The target is the polyhydroxyalkanoic acid system protein from Pontibacter.

Target sequence: MSKRALYTGVTPEAYNELKSKLQTYGMNLQGNSGRINEKGVNASFNYNPEAKSLEISDLSVGFPASMMISAESLMQRMSEMITKYGGRAEG

Starting nanobody, numbered sequentially along its chain: QVQLQESGGGLVQAGGSLRLSCAASGSVTSKSLLGWYRQAPGKQRELVAVILRRITRYADSVKGRFTISRDNAKNTVYLQMDSLRPEDTAVYYCNALVGDWDLLEYWGQGTQVTVSS

The two are predicted to dock like this:
């Protein structure tokens, strides 16, 4: 099953810092929307700077990352990082 | 920081055997995913075998002929290659995927394996 999450309170400044931090981990978010496809991790993302919202959708984890982490665990780690930068996870 | 150093490559006749070694240093732990990939001229790099603890995964083309193993005390991963075929000719790369969720990936420099008829 694919995973989805919505975060609010993500200012443009926080979003830029989040992108830079994720890039040091090999996860490249280019621009405000697109796809991540790295090491078996696939997801769509959409950042709306007016709403200060970041949506991550269709998250799945395949080989090789799936040998190390589940999609559920990866989403939890992402939520922890986004919250650290001031975001709030929404249901 | 991780460094991976391959050894054991060379020239071998078809039907022969080789054993590749990859010594890992730095932050590689028993929880790291270690493995071997290979790249033949003009082809994309492809999986050969990976190991995490006691769980292994092999490419279909090498099952039954290749065996991956790991010595955690020496922080070393091995690839025993038996019944070698000319199509196994490639540069073999050691690979490590480390970390819990950040999935930092490291590659060795590669070692050439050439299998002659």
């Amino acid at each position: 099953m694919s995973k989805r999450a919505l975060y609010t309170g993500v200012t443009p400044e926080a979003y830029n810092e989040l992108k830079s931090k994720l890039q040091t981990y090999g996860m490249n978010l280019q621009g405000n929307s697109g796809r991540i496809n790295e090491k078996g991790v696939n997801a769509s993302f959409n950042y709306n700077p007016e709403a200060k919202s970041l949506e991550i959708s269709d998250l799945s984890v395949g080989f090789p990352a799936s040998m190390m982490i589940s999609a559920e665990s990866l989403m939890q780690r992402m939520s922890e990082m986004i919250t650290k930068y001031g975001g709030r996870a929404e249901g | 920081q991780v460094q991976l150093q391959e050894s054991g490559g060379g020239l071998v006749q078809a039907g022969g055997s080789l054993r590749l070694s990859c010594a890992a240093s730095g932050s590689v732990t028993s929880k790291s995913l270690l493995g071997w990939y290979r790249q033949a001229p003009g082809k994309q790099r492809e999986l050969v075998a990976v190991i995490l603890r006691r769980i292994t995964r092999y490419a279909d083309s090498v099952k039954g002929r290749f065996t991956i193993s790991r010595d955690n005390a020496k922080n070393t991963v091995y690839l025993q290659m038996d019944s070698l075929r000319p199509e196994d000719t490639a540069v073999y790369y050691c690979n490590a995927l480390v970390g819990d969720w950040d999935l930092l990936e490291y590659w060795g420099q590669g070692t050439q394996v050439t299998v002659s008829s």

All structures and binding outcomes here are computed, not measured.

Round 1 tries L103H in CDR3, and predicted affinity is lower than for the starting design. The leucine rests against target M68, whereas the histidine variant has no reliable pose. A more polar ring may be a poor partner for methionine.

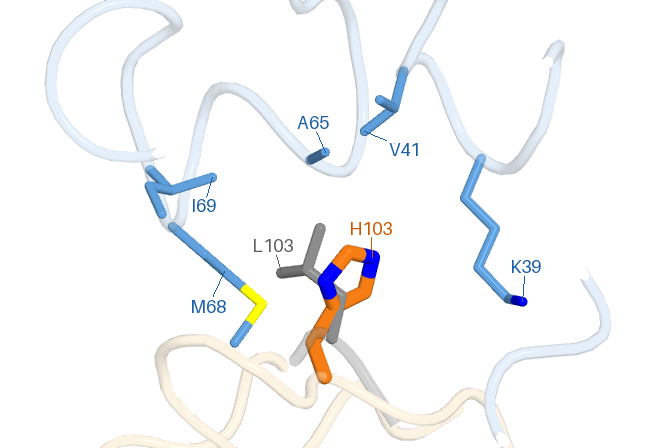
L103H near target K39, V41, A65, M68 and I69, with the old side chain gray, the new one orange and target residues blue. Each close-up shows one of several predicted models, with close polar atoms joined by dashes; the text goes by what most predictions agree on, which may be fewer bonds.

Round 2 makes two CDR3 swaps, D100Y/L103I, and gives lower predicted affinity. They remove the charge that pairs with target R77 and reshape the side chain touching target M68. The new pose is uncertain, and neither swap can be blamed alone.

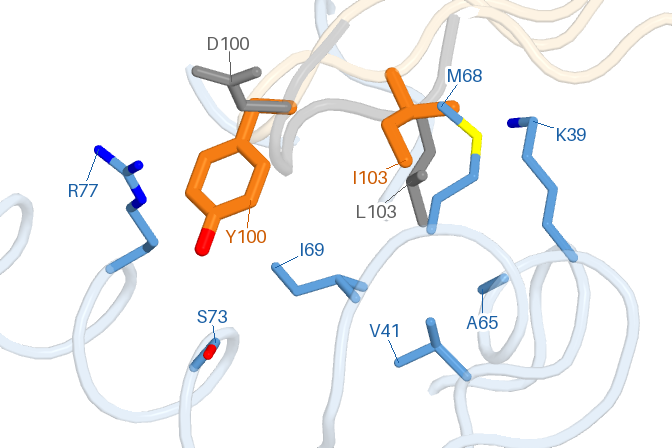
D100Y/L103I laid onto the earlier pose, with target residues including M68, I69 and R77.

In round 3, G99T in CDR3 lowers predicted affinity. The glycine only grazes target M68, and the variant cannot be placed with confidence, so contacts do not explain the loss.

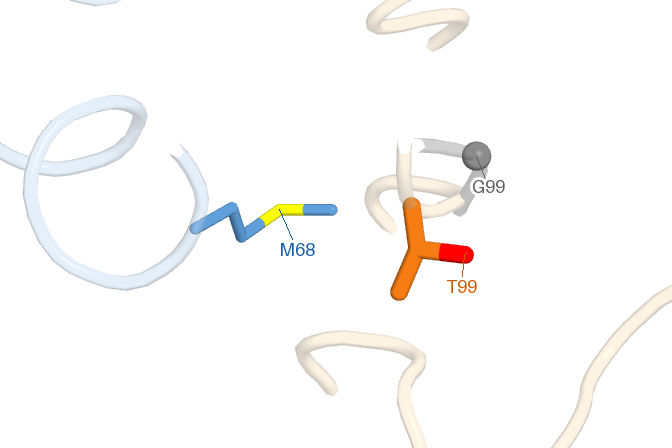
G99T beside target M68.

Round 4 tests L97E in CDR3, and predicted affinity comes out lower. The leucine lies against target K39, P64 and M68. Glutamate could in principle pair with the lysine, but no dependable pose emerges; burying a charge beside proline and methionine probably costs too much.

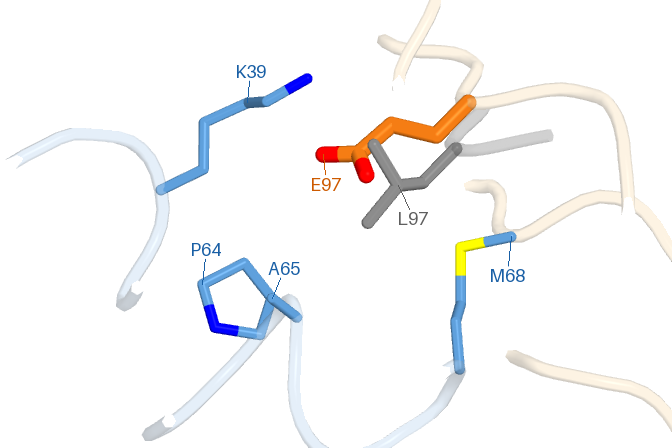
L97E with target K39, P64, A65 and M68.

Round 5 combines L33F/D102L, and predicted affinity is higher. In CDR1, F33 keeps the leucine's contacts with target M67 and M68 and adds P64. In CDR3, residue 102 moves from target Y25 to M68, while binder D100 settles against Y25. Added nonpolar contact plausibly helps, though the credit cannot be divided. Both swaps are carried forward in the best design so far.

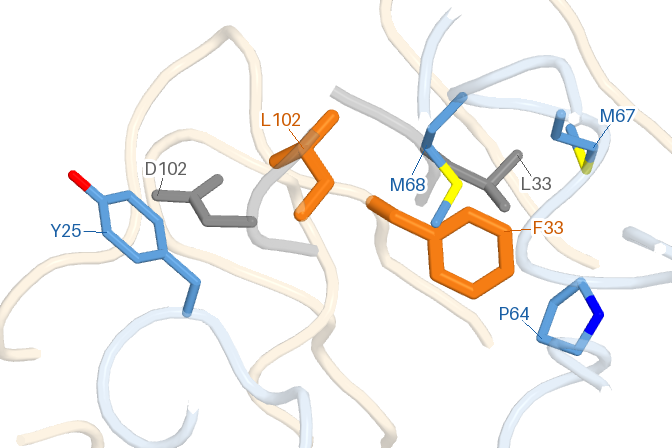
L33F/D102L with target Y25, P64, M67 and M68.

With V98I in round 6, predicted affinity is much lower than for the best design so far. This CDR3 valine has no consistent target contact, and the variant's pose is unresolved. Contacts offer no explanation, although the extra methyl group might disturb the loop's shape.

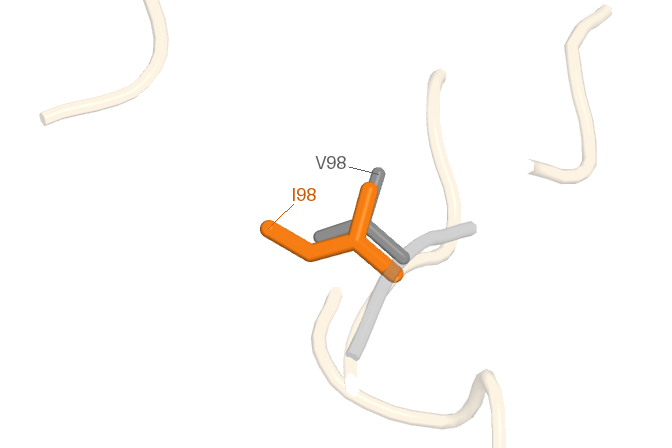
V98I, with no target residue close enough to draw.

Round 7, L102V, gives much lower predicted affinity. Valine still touches target M68, as leucine does, but binder V50 loses target F63 and binder L103 loses its backbone hydrogen bond to target K39. A shorter side chain that branches next to the backbone may shift how the whole nanobody sits.

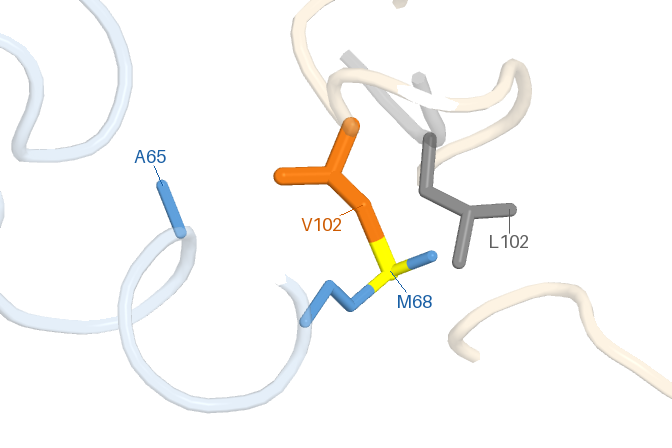
L102V beside target A65 and M68.

Round 8 makes the CDR3 swap W101Y, and predicted affinity is far lower. The tryptophan nestles among target L22, Y25, M27, L74, R77 and M78, bridging two helical stretches. The variant has no trustworthy pose, and tyrosine's single ring is probably too small to fill that space.

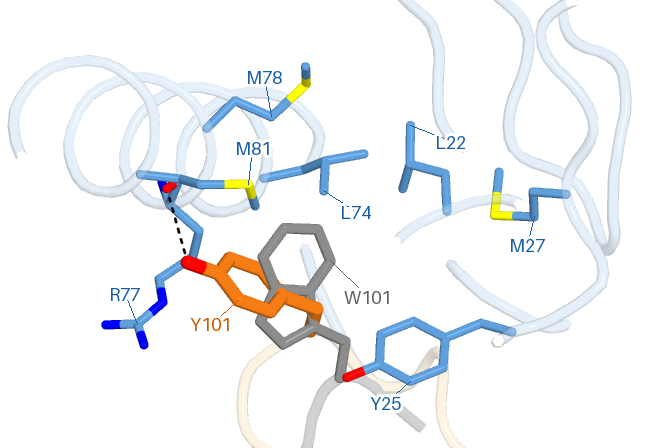
W101Y among target L22, Y25, M27, L74, R77, M78 and M81.

For L52N in round 9, predicted affinity is also far lower. This CDR2 leucine covers target M67 and M68, and with asparagine the binding position is uncertain. An amide of similar size seems a poor substitute for hydrocarbon against two methionines.

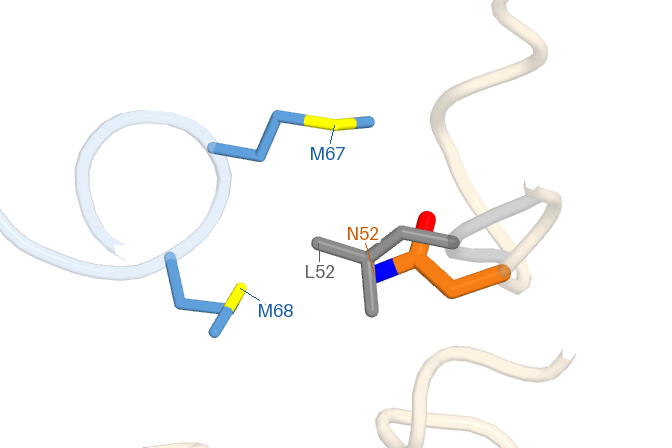
L52N laid onto the earlier pose, beside target M67 and M68.

Round 10 tries L103Y, which lowers predicted affinity. In the best design so far, L103 touches target M27 and V41, and its backbone hydrogen-bonds to K39. Tyrosine instead lies against target K39 and A65 and hydrogen-bonds to the K39 backbone. Binder F33 gains target F63, and binder L102 loses target M68. Binder W101 trades target M27 and L74 for K21 and a backbone hydrogen bond to R77. This mix of gains and losses points to no single cause.

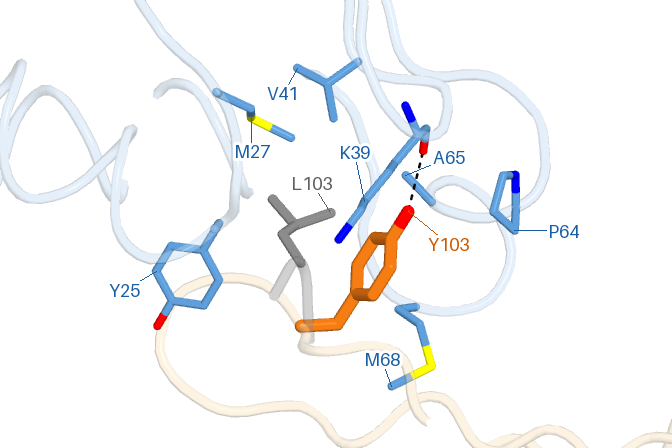
L103Y with target residues including M27, K39, V41 and A65.

In round 11, L102I leaves predicted affinity much lower. The leucine contacts target M68, while the isoleucine variant has no settled pose. Isoleucine matches leucine in size but branches next to the backbone like valine, suggesting that shape matters here beyond hydrophobicity.

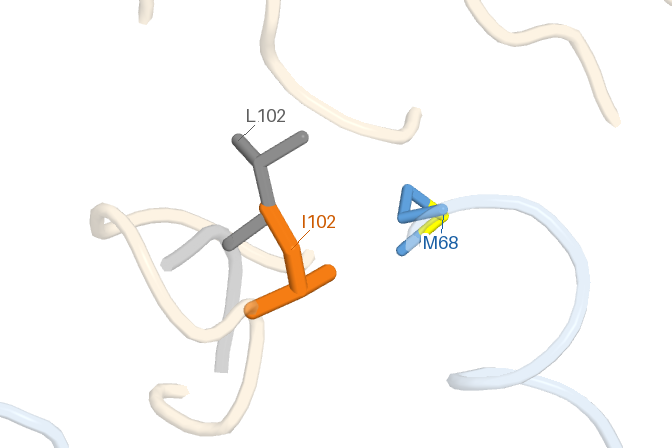
L102I beside target M68.

Round 12 tests G99E, and predicted affinity is much higher. Where glycine makes no lasting contact, glutamate forms a salt bridge with target R77. Its reach and negative charge, both missing from the threonine tried earlier, probably account for the gain. Binder D100 also gains a hydrogen bond to target Y25, and binder F33 reaches target F63. Binder W101 exchanges target M27 and L74 for K21, and binder L102 leaves target M68. G99E joins L33F/D102L in the best design so far.

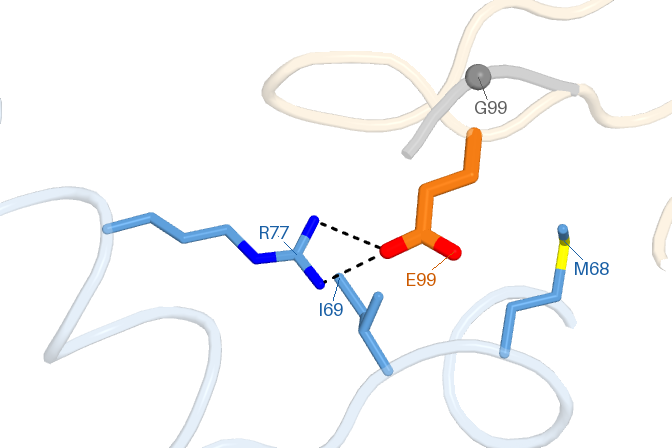
G99E with target M68, I69 and R77, the old binder laid onto the new pose.

Round 13, L103G, makes predicted affinity much lower. The leucine now sits against target A65 and M68, and the glycine variant cannot be placed reliably. Removing the side chain probably both uncovers this nonpolar patch and loosens CDR3.

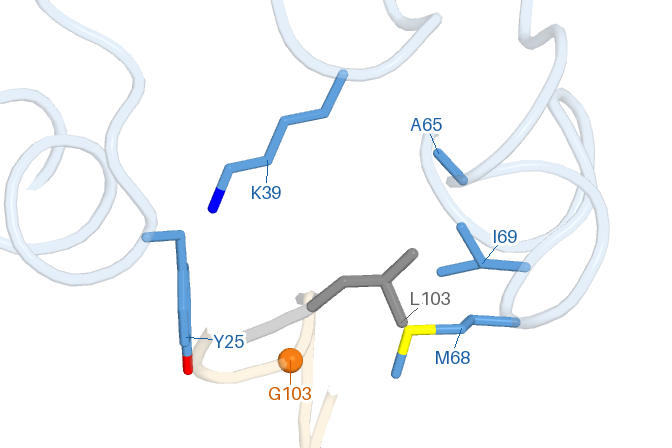
L103G with target Y25, K39, A65, M68 and I69.

With R54E in round 14, predicted affinity is essentially unchanged. Neither side chain at this CDR2 position keeps in contact with the target, which likely explains why reversing the charge matters so little. The swap is not kept.

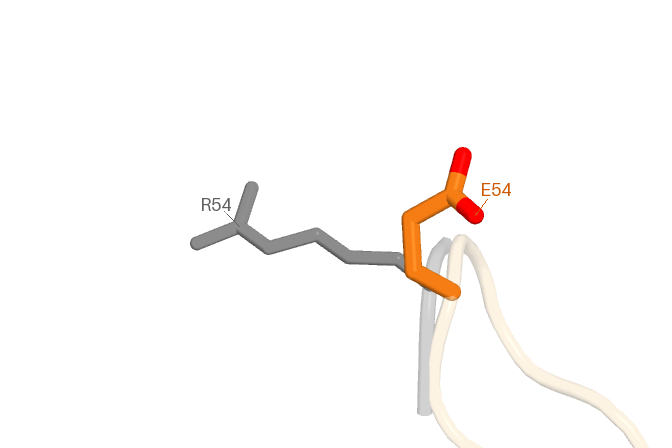
R54E, with no target residue near enough to show.

Round 15 makes the swap F33S, and predicted affinity is higher. Phenylalanine touches target F63, P64, M67 and M68, whereas serine only brushes M67 and M68. Reduced contact does not itself explain the gain; perhaps a small residue lets the neighboring loops settle more comfortably. The best design so far now carries S33, E99 and L102.

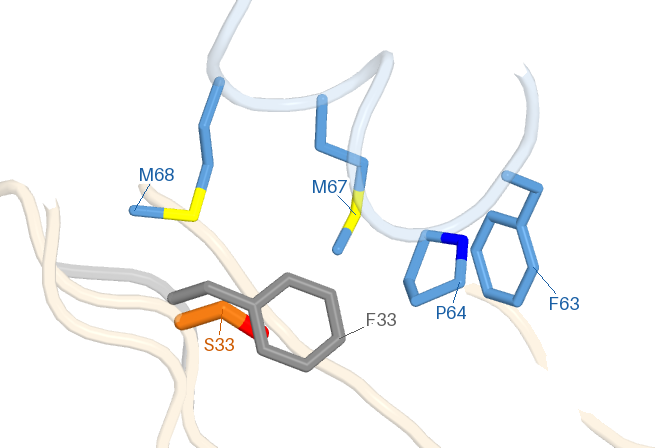
F33S with target F63, P64, M67 and M68.

Round 16 pairs L52Y/L103Y, and predicted affinity is far lower. Binder residue 52 adds target M68 to its M67 contact, while binder residue 103 keeps M68 but loses A65 and I69. Binder L102 picks up target I69, and the salt bridge from binder E99 to target R77 disappears. The bulkier rings may displace CDR3, though their separate effects are unknown in this design.

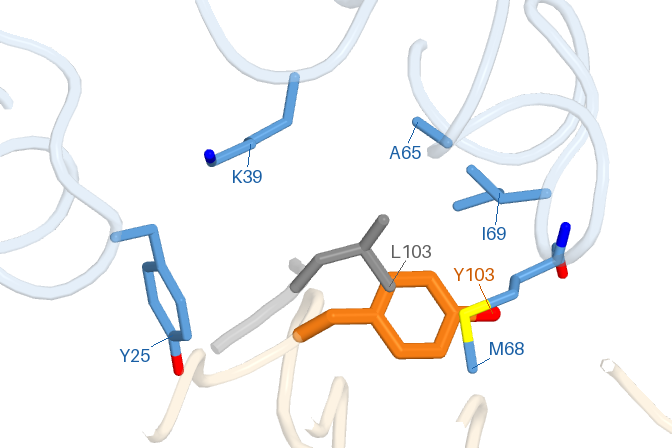
The L103Y swap of this pair, with target Y25, K39, A65, M68 and I69.

In round 17, S33L/L102G gives much lower predicted affinity. L33 restores packing against target M67 and M68, but G102 gives up the leucine's contacts, now with target Y25 and M27, and only skims M68. Binder W101 gains target L74 but loses K21 and its backbone hydrogen bonds to Y25 and R77, while binder L103 gains target M27. A more flexible loop may unseat the tryptophan, but either swap could contribute.

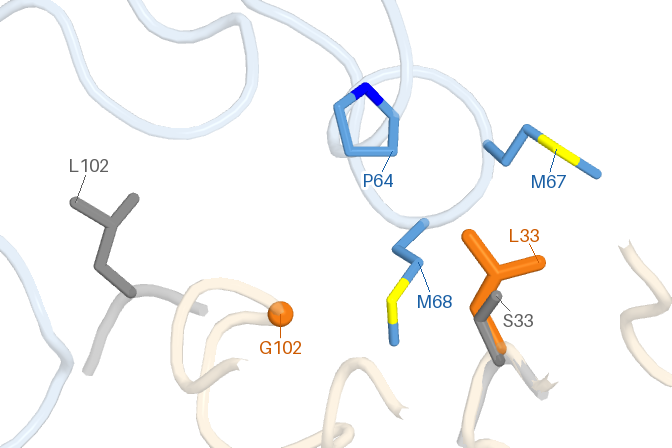
S33L/L102G with target P64, M67 and M68, the old binder laid onto the new pose.

The best design overall comes from round 15 and differs from the start by L33S/G99E/D102L. Its predicted affinity is much higher than the starting design's, and its interface is modelled with confidence.

Final sequence: QVQLQESGGGLVQAGGSLRLSCAASGSVTSKSSLGWYRQAPGKQRELVAVILRRITRYADSVKGRFTISRDNAKNTVYLQMDSLRPEDTAVYYCNALVEDWLLLEYWGQGTQVTVSS

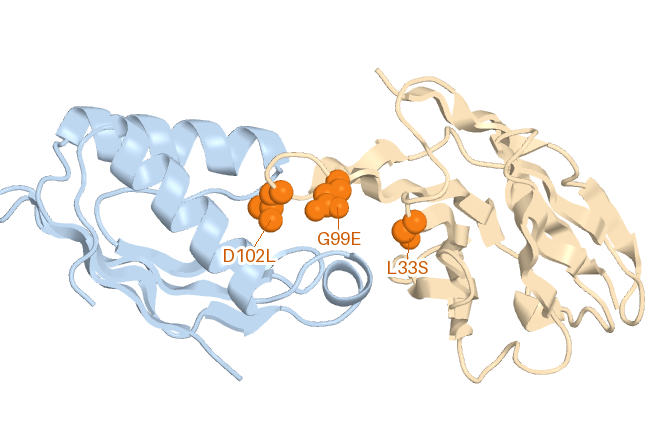
The whole final complex, with the target pale blue, the binder pale orange and side chains that differ from the start as orange spheres.

Against this target, the predictions favor a largely hydrophobic CDR3 with a well-placed acid. Binder W101 supplies a large aromatic surface against target K21, L22, Y25, R77, M78 and M81, and binder E99 supplies a long acidic side chain for R77. Leucine is favored at binder position 97 against target P64 and M68, at 102 against Y25 and M27, and at 103 against A65, M68 and I69. Outside CDR3, the predictions prefer leucine at binder position 52 against target M67 and, with E99 present, small serine over phenylalanine at 33.

Binder L47, V50 and R57 contact target F63, binder D100 and L104 contact target Y25, and binder E105 contacts target K39, but none is swapped on its own, so their preferences remain open. The predictions argue against a smaller ring at binder position 101, glutamate at 97, asparagine at 52, isoleucine at 98, threonine at 99, valine or isoleucine at 102, and histidine, tyrosine or glycine at 103.